# Reshaping a nanobody against a Bacillales transposase family protein

The target, a transposase family protein from Bacillales, or possibly one domain of it: MKNFEEEYNVFQDALEIPKPWYVFHNELAKEENTLHIYIEYQSGAEFSCPNCGKTGCKVHDIQDQDRTWRHLNFWQYKTILHARMPRVKCESCGKIRTVVIDWERPGAGF

The starting nanobody: QVQLQESGGGLVQAGGSLRLSCAASGSSSNFIGMGWYRQAPGKQREFVAISPSRGTRYAGSVKGRFTISRDNAKNTVYLQMNSLEPEDTAVYYCNVPGRSGNYWGQGTQVTVSA

Here is the predicted structure of the unmutated complex.
Amino acid sequence: MKNFEEEYNVFQDALEIPKPWYVFHNELAKEENTLHIYIEYQSGAEFSCPNCGKTGCKVHDIQDQDRTWRHLNFWQYKTILHARMPRVKCESCGKIRTVVIDWERPGAGF
Amino acid sequence: QVQLQESGGGLVQAGGSLRLSCAASGSSSNFIGMGWYRQAPGKQREFVAISPSRGTRYAGSVKGRFTISRDNAKNTVYLQMNSLEPEDTAVYYCNVPGRSGNYWGQGTQVTVSA
């Protein structure tokens, strides 16, 4: 019986992607001189309300289109982060808001 | 550790269908997501589909033809492959992303004849 393969994901560590987020796919597009990093969030994730700060808000929905951020270069490659952004419904505010992430760099969300 | 076992591969004519299965077992029932990659001879391993917390994601080349689904009670992910084309010929690998590393199955061969 063959052992199952296990691979270390250096980009998740290097970018310090916090729970409940995780990197699920990396793609080095050499023709475009670009490193793509694809990020999702863990099942059952809860987030803080962007408006009032209430913790434990459940995901209401998610946009299908990725949002992208430019990060620091990986050697000569441009680094683009990709993630679908959830919205939470805050029971305190009564509003539905897109979560705010703290793992992107300022100005990276072009 | 996580162990992944794929099944359902085989030989099929173009236009046909196959359903792949991957059962996950191991130390944690809280898998972040489950998905599929494939690798054709002489090519890089490419993303096919993932079933994360909500919705699904597909590579553009398979969208509309392949459907990923998941039975969380059994820690099993499925890939229903319809309208298969010879270009879909590859070894298909089950994948579970992990915070400290990714886990991969041994792969199952899918061969689509013209």

The site is largely made of strands and loops, including the target's acidic E5 and E7, aromatic Y22 and F24, and the stretch from E40 to S43. The nanobody meets it with all three CDR loops and some framework. Numbering is sequential along each chain, not by an antibody scheme.

All structures and binding outcomes here are computed, not measured. Each mutant is built on the baseline, the best design so far, and compared with it. Mutations are always in the binder.

## S53L/G101D

Is S53L/G101D a help, a hindrance or neither? A major predicted hindrance. In CDR2, S53 hydrogen-bonds to the backbone of target Y41, which a leucine side chain cannot do. G101 in CDR3 only grazes target E7 and Y8, and aspartate there might be repelled. The mutant has no reliable pose to test either idea.

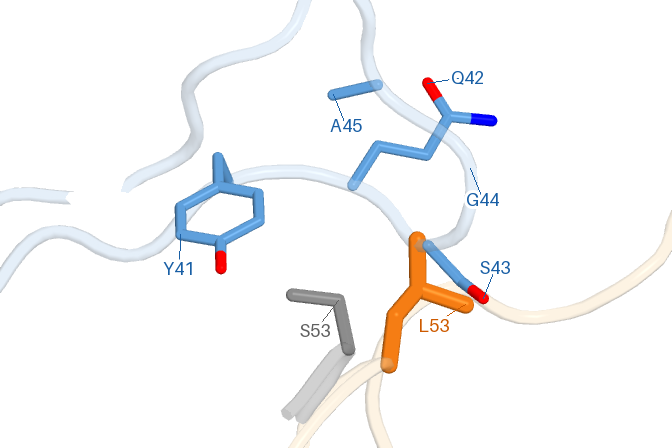
S53L laid onto the earlier pose near target Y41 to A45, with the old side chain gray, the new one orange and the target blue. These views use one predicted model apiece and draw its polar contacts as dashes; a bond that most other predictions lack is treated as absent in the text.

## S53R/R54Q

Would S53R/R54Q bind better or worse than the baseline? Far worse, by prediction. It replaces both the small S53 and its neighbor R54, which hydrogen-bonds to the backbone of target V59 and H60. Losing these links may matter, but the mutant's placement is too uncertain to say.

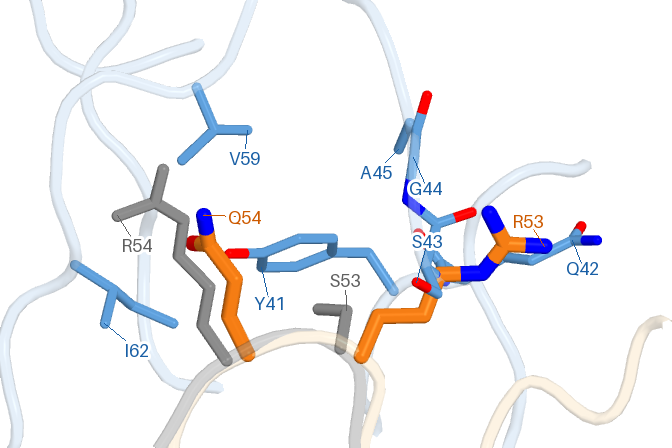
S53R/R54Q laid onto the earlier pose near target Y41 to A45, V59 and I62.

## G33L/N102D

Would G33L/N102D compromise the binder's hold? Yes, the predicted hold weakens. G33 in CDR1 lies just within reach of target Y22, and N102 in CDR3 pairs backbones with target E7. Leucine may crowd the first spot and aspartate may repel the glutamate at the second, though no dependable pose emerges.

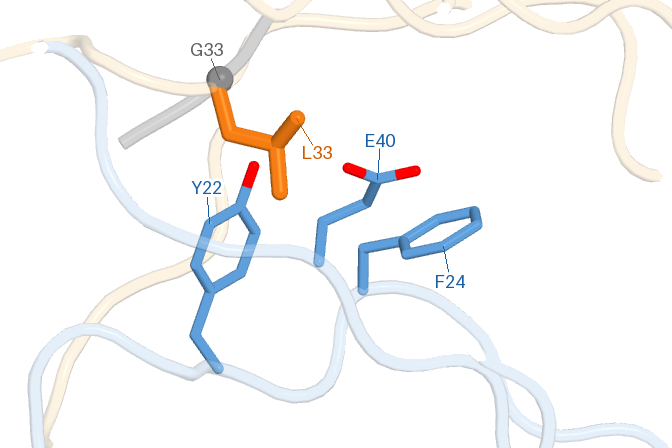
G33L laid onto the earlier pose near target Y22, F24 and E40.

## P52S/Y103F

If we swap in P52S/Y103F, does the binder hold on differently? Yes, it loses much of its modelled hold. P52 in CDR2 rests against target E40, while Y103 in CDR3 brushes target E5 and E6. Serine may loosen a loop that proline stiffens, but without a trustworthy pose the cause stays open.

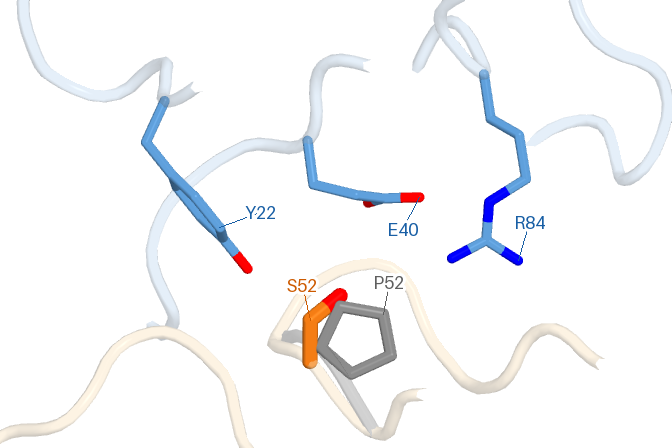
P52S laid onto the earlier pose near target Y22, E40 and R84.

## S28D/R57H

What is the verdict on S28D/R57H? A predicted help, and it becomes the baseline. In CDR2, R57 forms salt bridges with target E40 and D66 but sits near the like charge of target R84. H57 instead lies against target H25 and Y38, so a compact ring may suit this spot better. Position 28 in CDR1 goes from no steady contact to grazing target S43.

The pose also shifts. Binder V2 and N30 gain backbone hydrogen bonds to target N3 and S43, while binder R45 loses its salt bridge to target E7.

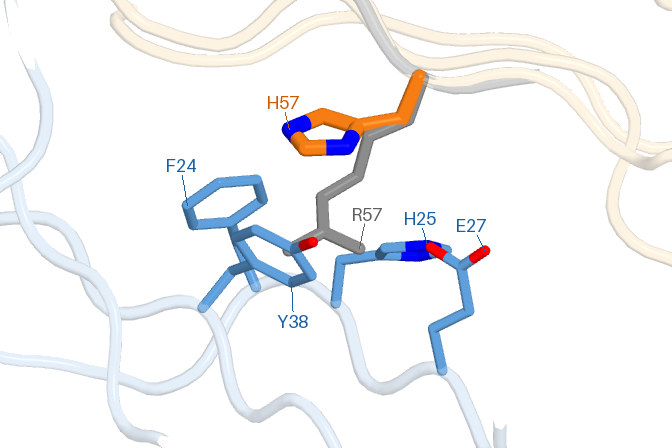
R57H near target F24, H25, E27 and Y38, with the old binder laid onto the new pose.

## S53A/Y103T

Does S53A/Y103T bind better or worse? Far worse, the prediction says. In the shifted pose, S53 hydrogen-bonds to target E40 and Y103 leans on target N3 and F4. The mutations remove a hydroxyl from one and a ring from the other. Either could be costly, and the mutant cannot be placed reliably.

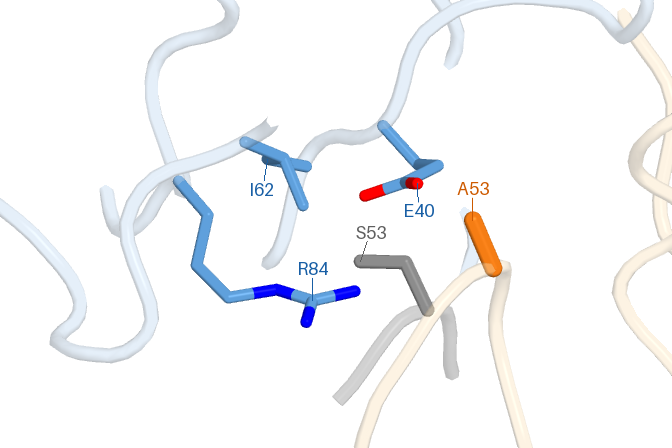
S53A near target E40, I62 and R84.

## I32F/G33A/S100D

Is I32F/G33A/S100D likely to compromise the hold? Unlikely; the predicted hold tightens, and all three are kept. In CDR1, I32 touches target E40 and S43, whereas the broader F32 also covers Y41 and Q42. A33 adds a methyl group against target F24. In CDR3, D100 keeps serine's backbone pairing with target E7. Fuller packing by CDR1 plausibly explains the gain, though no mutation is tested alone.

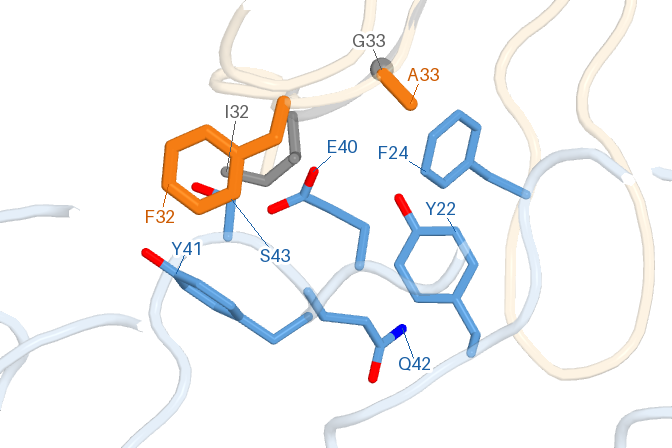
I32F and G33A near target Y22, F24 and E40 to S43.

## N30L/H57R

Does swapping in N30L/H57R change the hold? Yes, it is predicted to loosen. In CDR1, L30 loses the backbone hydrogen bond that N30 makes to target S43. R57 regains a salt bridge to target D66 and still meets Y38, but gives up histidine's contact with F24 and H25. Ring packing may be worth more here than the charge pair, although N30L could share the blame.

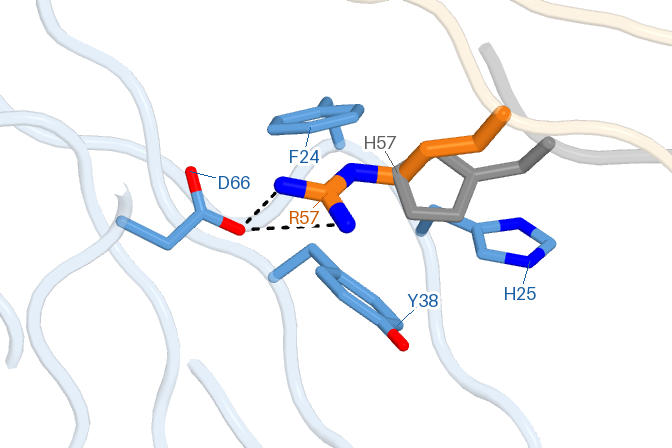
H57R near target F24, H25, Y38 and D66.

## F31D/N102R

Does F31D/N102R help or hinder? It helps in the prediction and becomes the baseline. F31 in CDR1 hardly reaches target S43, whereas D31 pairs backbones with it and hydrogen-bonds to target Q42. R102 keeps asparagine's backbone pairing with target E5 and turns a hydrogen bond to E7 into a salt bridge. Binder F32 and A33 also engage target Y22. Both new side chains seem well matched to their polar surroundings.

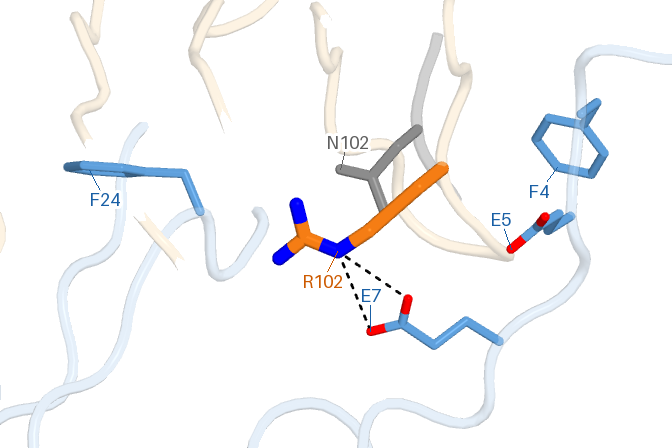
N102R near target F4, E5, E7 and F24.

## D31N/P52T/R99M

Would D31N/P52T/R99M bind better or worse than the baseline? Predicted binding is far worse. N31 loses aspartate's hydrogen bonds to target Q42 and S43. In CDR3, R99 hydrogen-bonds to the backbone of target I17 and W21; M99 cannot, and instead lies along target K19, P20, Y22 and Q42. T52 touches target F24 as proline does. The lost polar links are the likeliest cause.

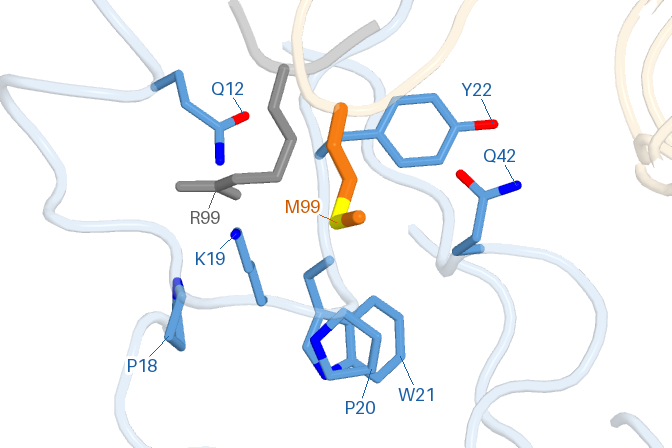
R99M near target Q12, P18 to Y22, and Q42.

## P52D/R102K

Would P52D/R102K put the hold at risk? Yes, the computed hold weakens sharply. K102 preserves the salt bridge to target E7 but loses arginine's snug contact with it. D52 still meets target F24, yet brings a negative charge near target E40, which may repel it. Binder D31 also lets go of target Q42 and stops pairing backbones with S43.

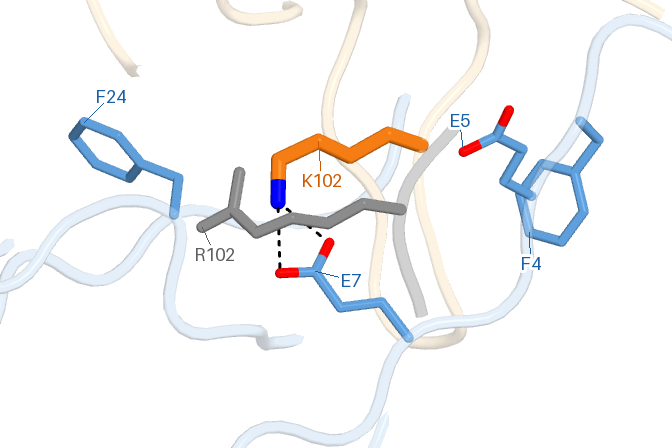
R102K near target F4, E5, E7 and F24.

## P97K/G98N

With P97K/G98N, does the binder hold on differently? Yes, it is predicted to hold better, and both CDR3 mutations are carried forward. K97 lies against target F24 as proline does, while N98 reaches target F4 where glycine has no steady contact. Binder Y103 adds contact with target N3, and binder D31 engages target S43 more fully. The extra contact may account for the gain.

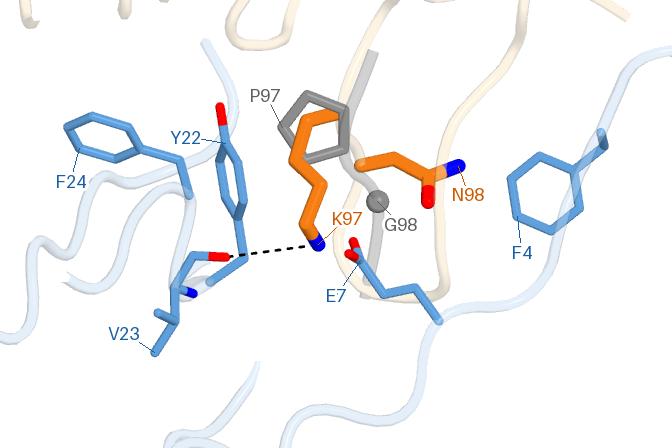
P97K/G98N near target F4, E7 and Y22 to F24.

## P52I/S53A/Y103L

Is P52I/S53A/Y103L a help or a hindrance? A large hindrance, as modelled. I52 keeps proline's contact with target F24 and adds E40, and L103 touches target N3 and F4 as tyrosine does. A53 retains a backbone hydrogen bond to target E40 but loses the one from serine's hydroxyl. Binder D31 again loses target Q42 and its backbone pairing with S43. Nonpolar contact apparently does not make up for these bonds.

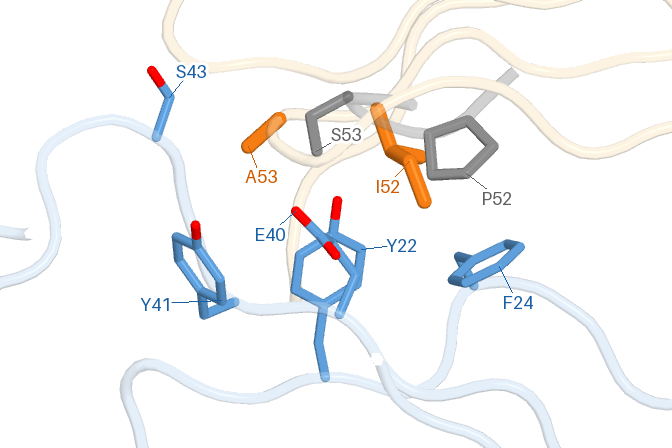
P52I and S53A near target Y22, F24, E40, Y41 and S43.

## A33W/S53T

How would A33W/S53T bind compared with the baseline? Far worse, by prediction. W33 touches target F24 and E40 but loses alanine's backbone hydrogen bond to target Y22. T53 bonds to target R84 instead of E40, and binder D31 loses its bonds to target Q42 and S43. Added bulk may push CDR1 and CDR2 out of position.

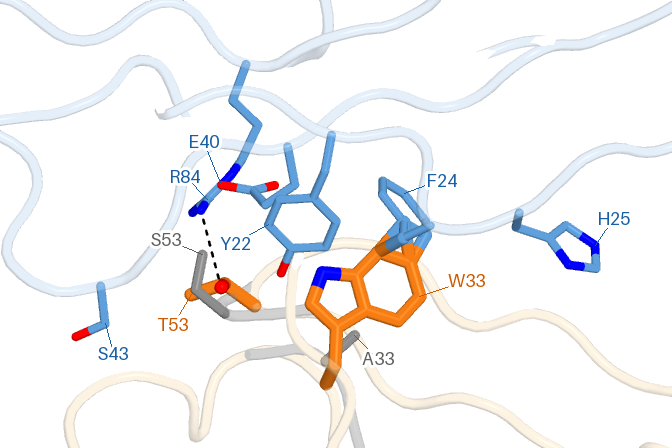
A33W/S53T near target Y22, F24, H25, E40, S43 and R84.

## K97M/R99Y

Might K97M/R99Y compromise the hold? Yes, severely in the prediction. M97 meets target F24 just as lysine does. Y99 retains contact with target Q12, K19 and Y22 but drops arginine's hydrogen bonds to Q12, I17 and W21. As with methionine at 99, filling the space seems insufficient. Binder D31's bonds to target Q42 and S43 are lost too.

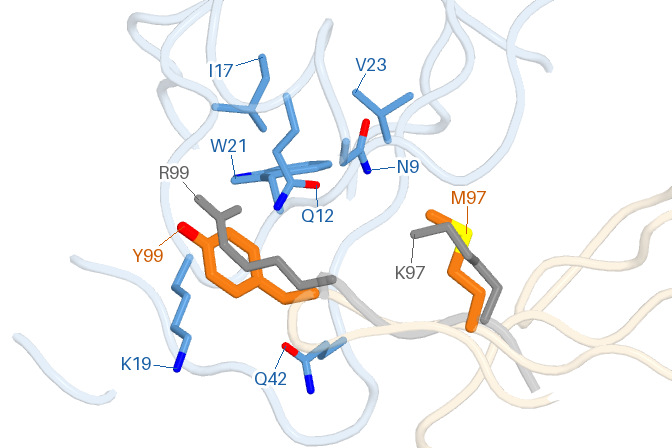
K97M/R99Y near target Q12, I17, K19, W21, V23 and Q42.

## F32L/K97H

If we swap in F32L/K97H, does the hold change? Yes, much of the predicted hold goes. L32 still touches target Y22 and Q42, and H97 still touches target F24, so their own contacts do not explain the drop. Binder D31 once more loses target Q42 and its backbone pairing with S43, hinting that this link depends on the wider fit.

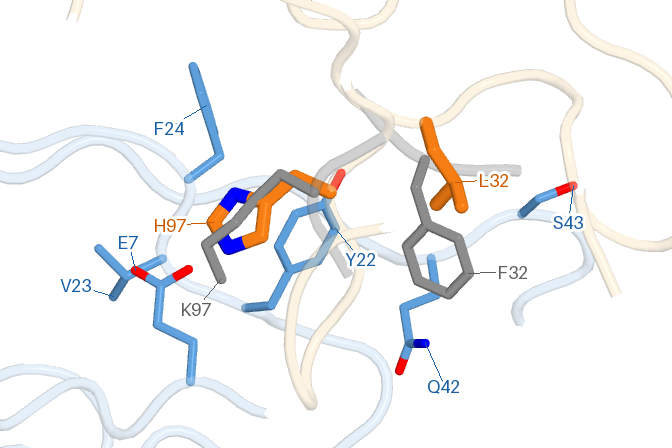
F32L/K97H near target E7, Y22 to F24, Q42 and S43.

## The resulting design

The best design carries S28D/F31D/I32F/G33A/R57H/P97K/G98N/S100D/N102R. Its modelled interface is confident, and its predicted binding is far better than the starting nanobody's.

Its sequence: QVQLQESGGGLVQAGGSLRLSCAASGSDSNDFAMGWYRQAPGKQREFVAISPSRGTHYAGSVKGRFTISRDNAKNTVYLQMNSLEPEDTAVYYCNVKNRDGRYWGQGTQVTVSA

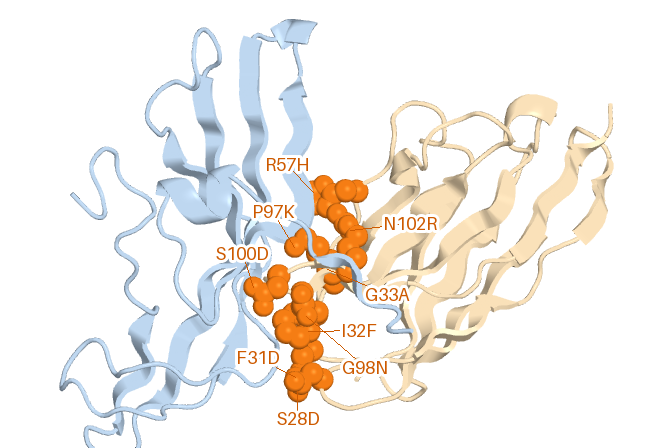
The final complex, with the target pale blue, the binder pale orange and side chains that differ from the start as orange spheres.

## What this target wants from a binder

Because the mutations come in groups, each preference is an inference. Around target Y22, F24 and H25, the predictions favor close packing from the binder's aromatic F32, small A33, P52, H57 and K97, supported by F47 and I50.

They also favor specific polar anchors in the binder: D31 for target Q42 and S43, the S53 hydroxyl for target E40, and R99 for the backbone of target I17 and W21. Along target N3 to E7, binder D100, R102 and W104 pair backbones with the target, R102 and R45 offset its acidic side chains, and N98 and Y103 cover its F4.

The predictions argue against bulk at binder position 33, a return to arginine at 57, and acidic residues at 52 or 102. Every mutant that replaces P52, S53, R99 or Y103 fares far worse. They also discourage changes that disturb D31's bonds to the target, even from a distant loop.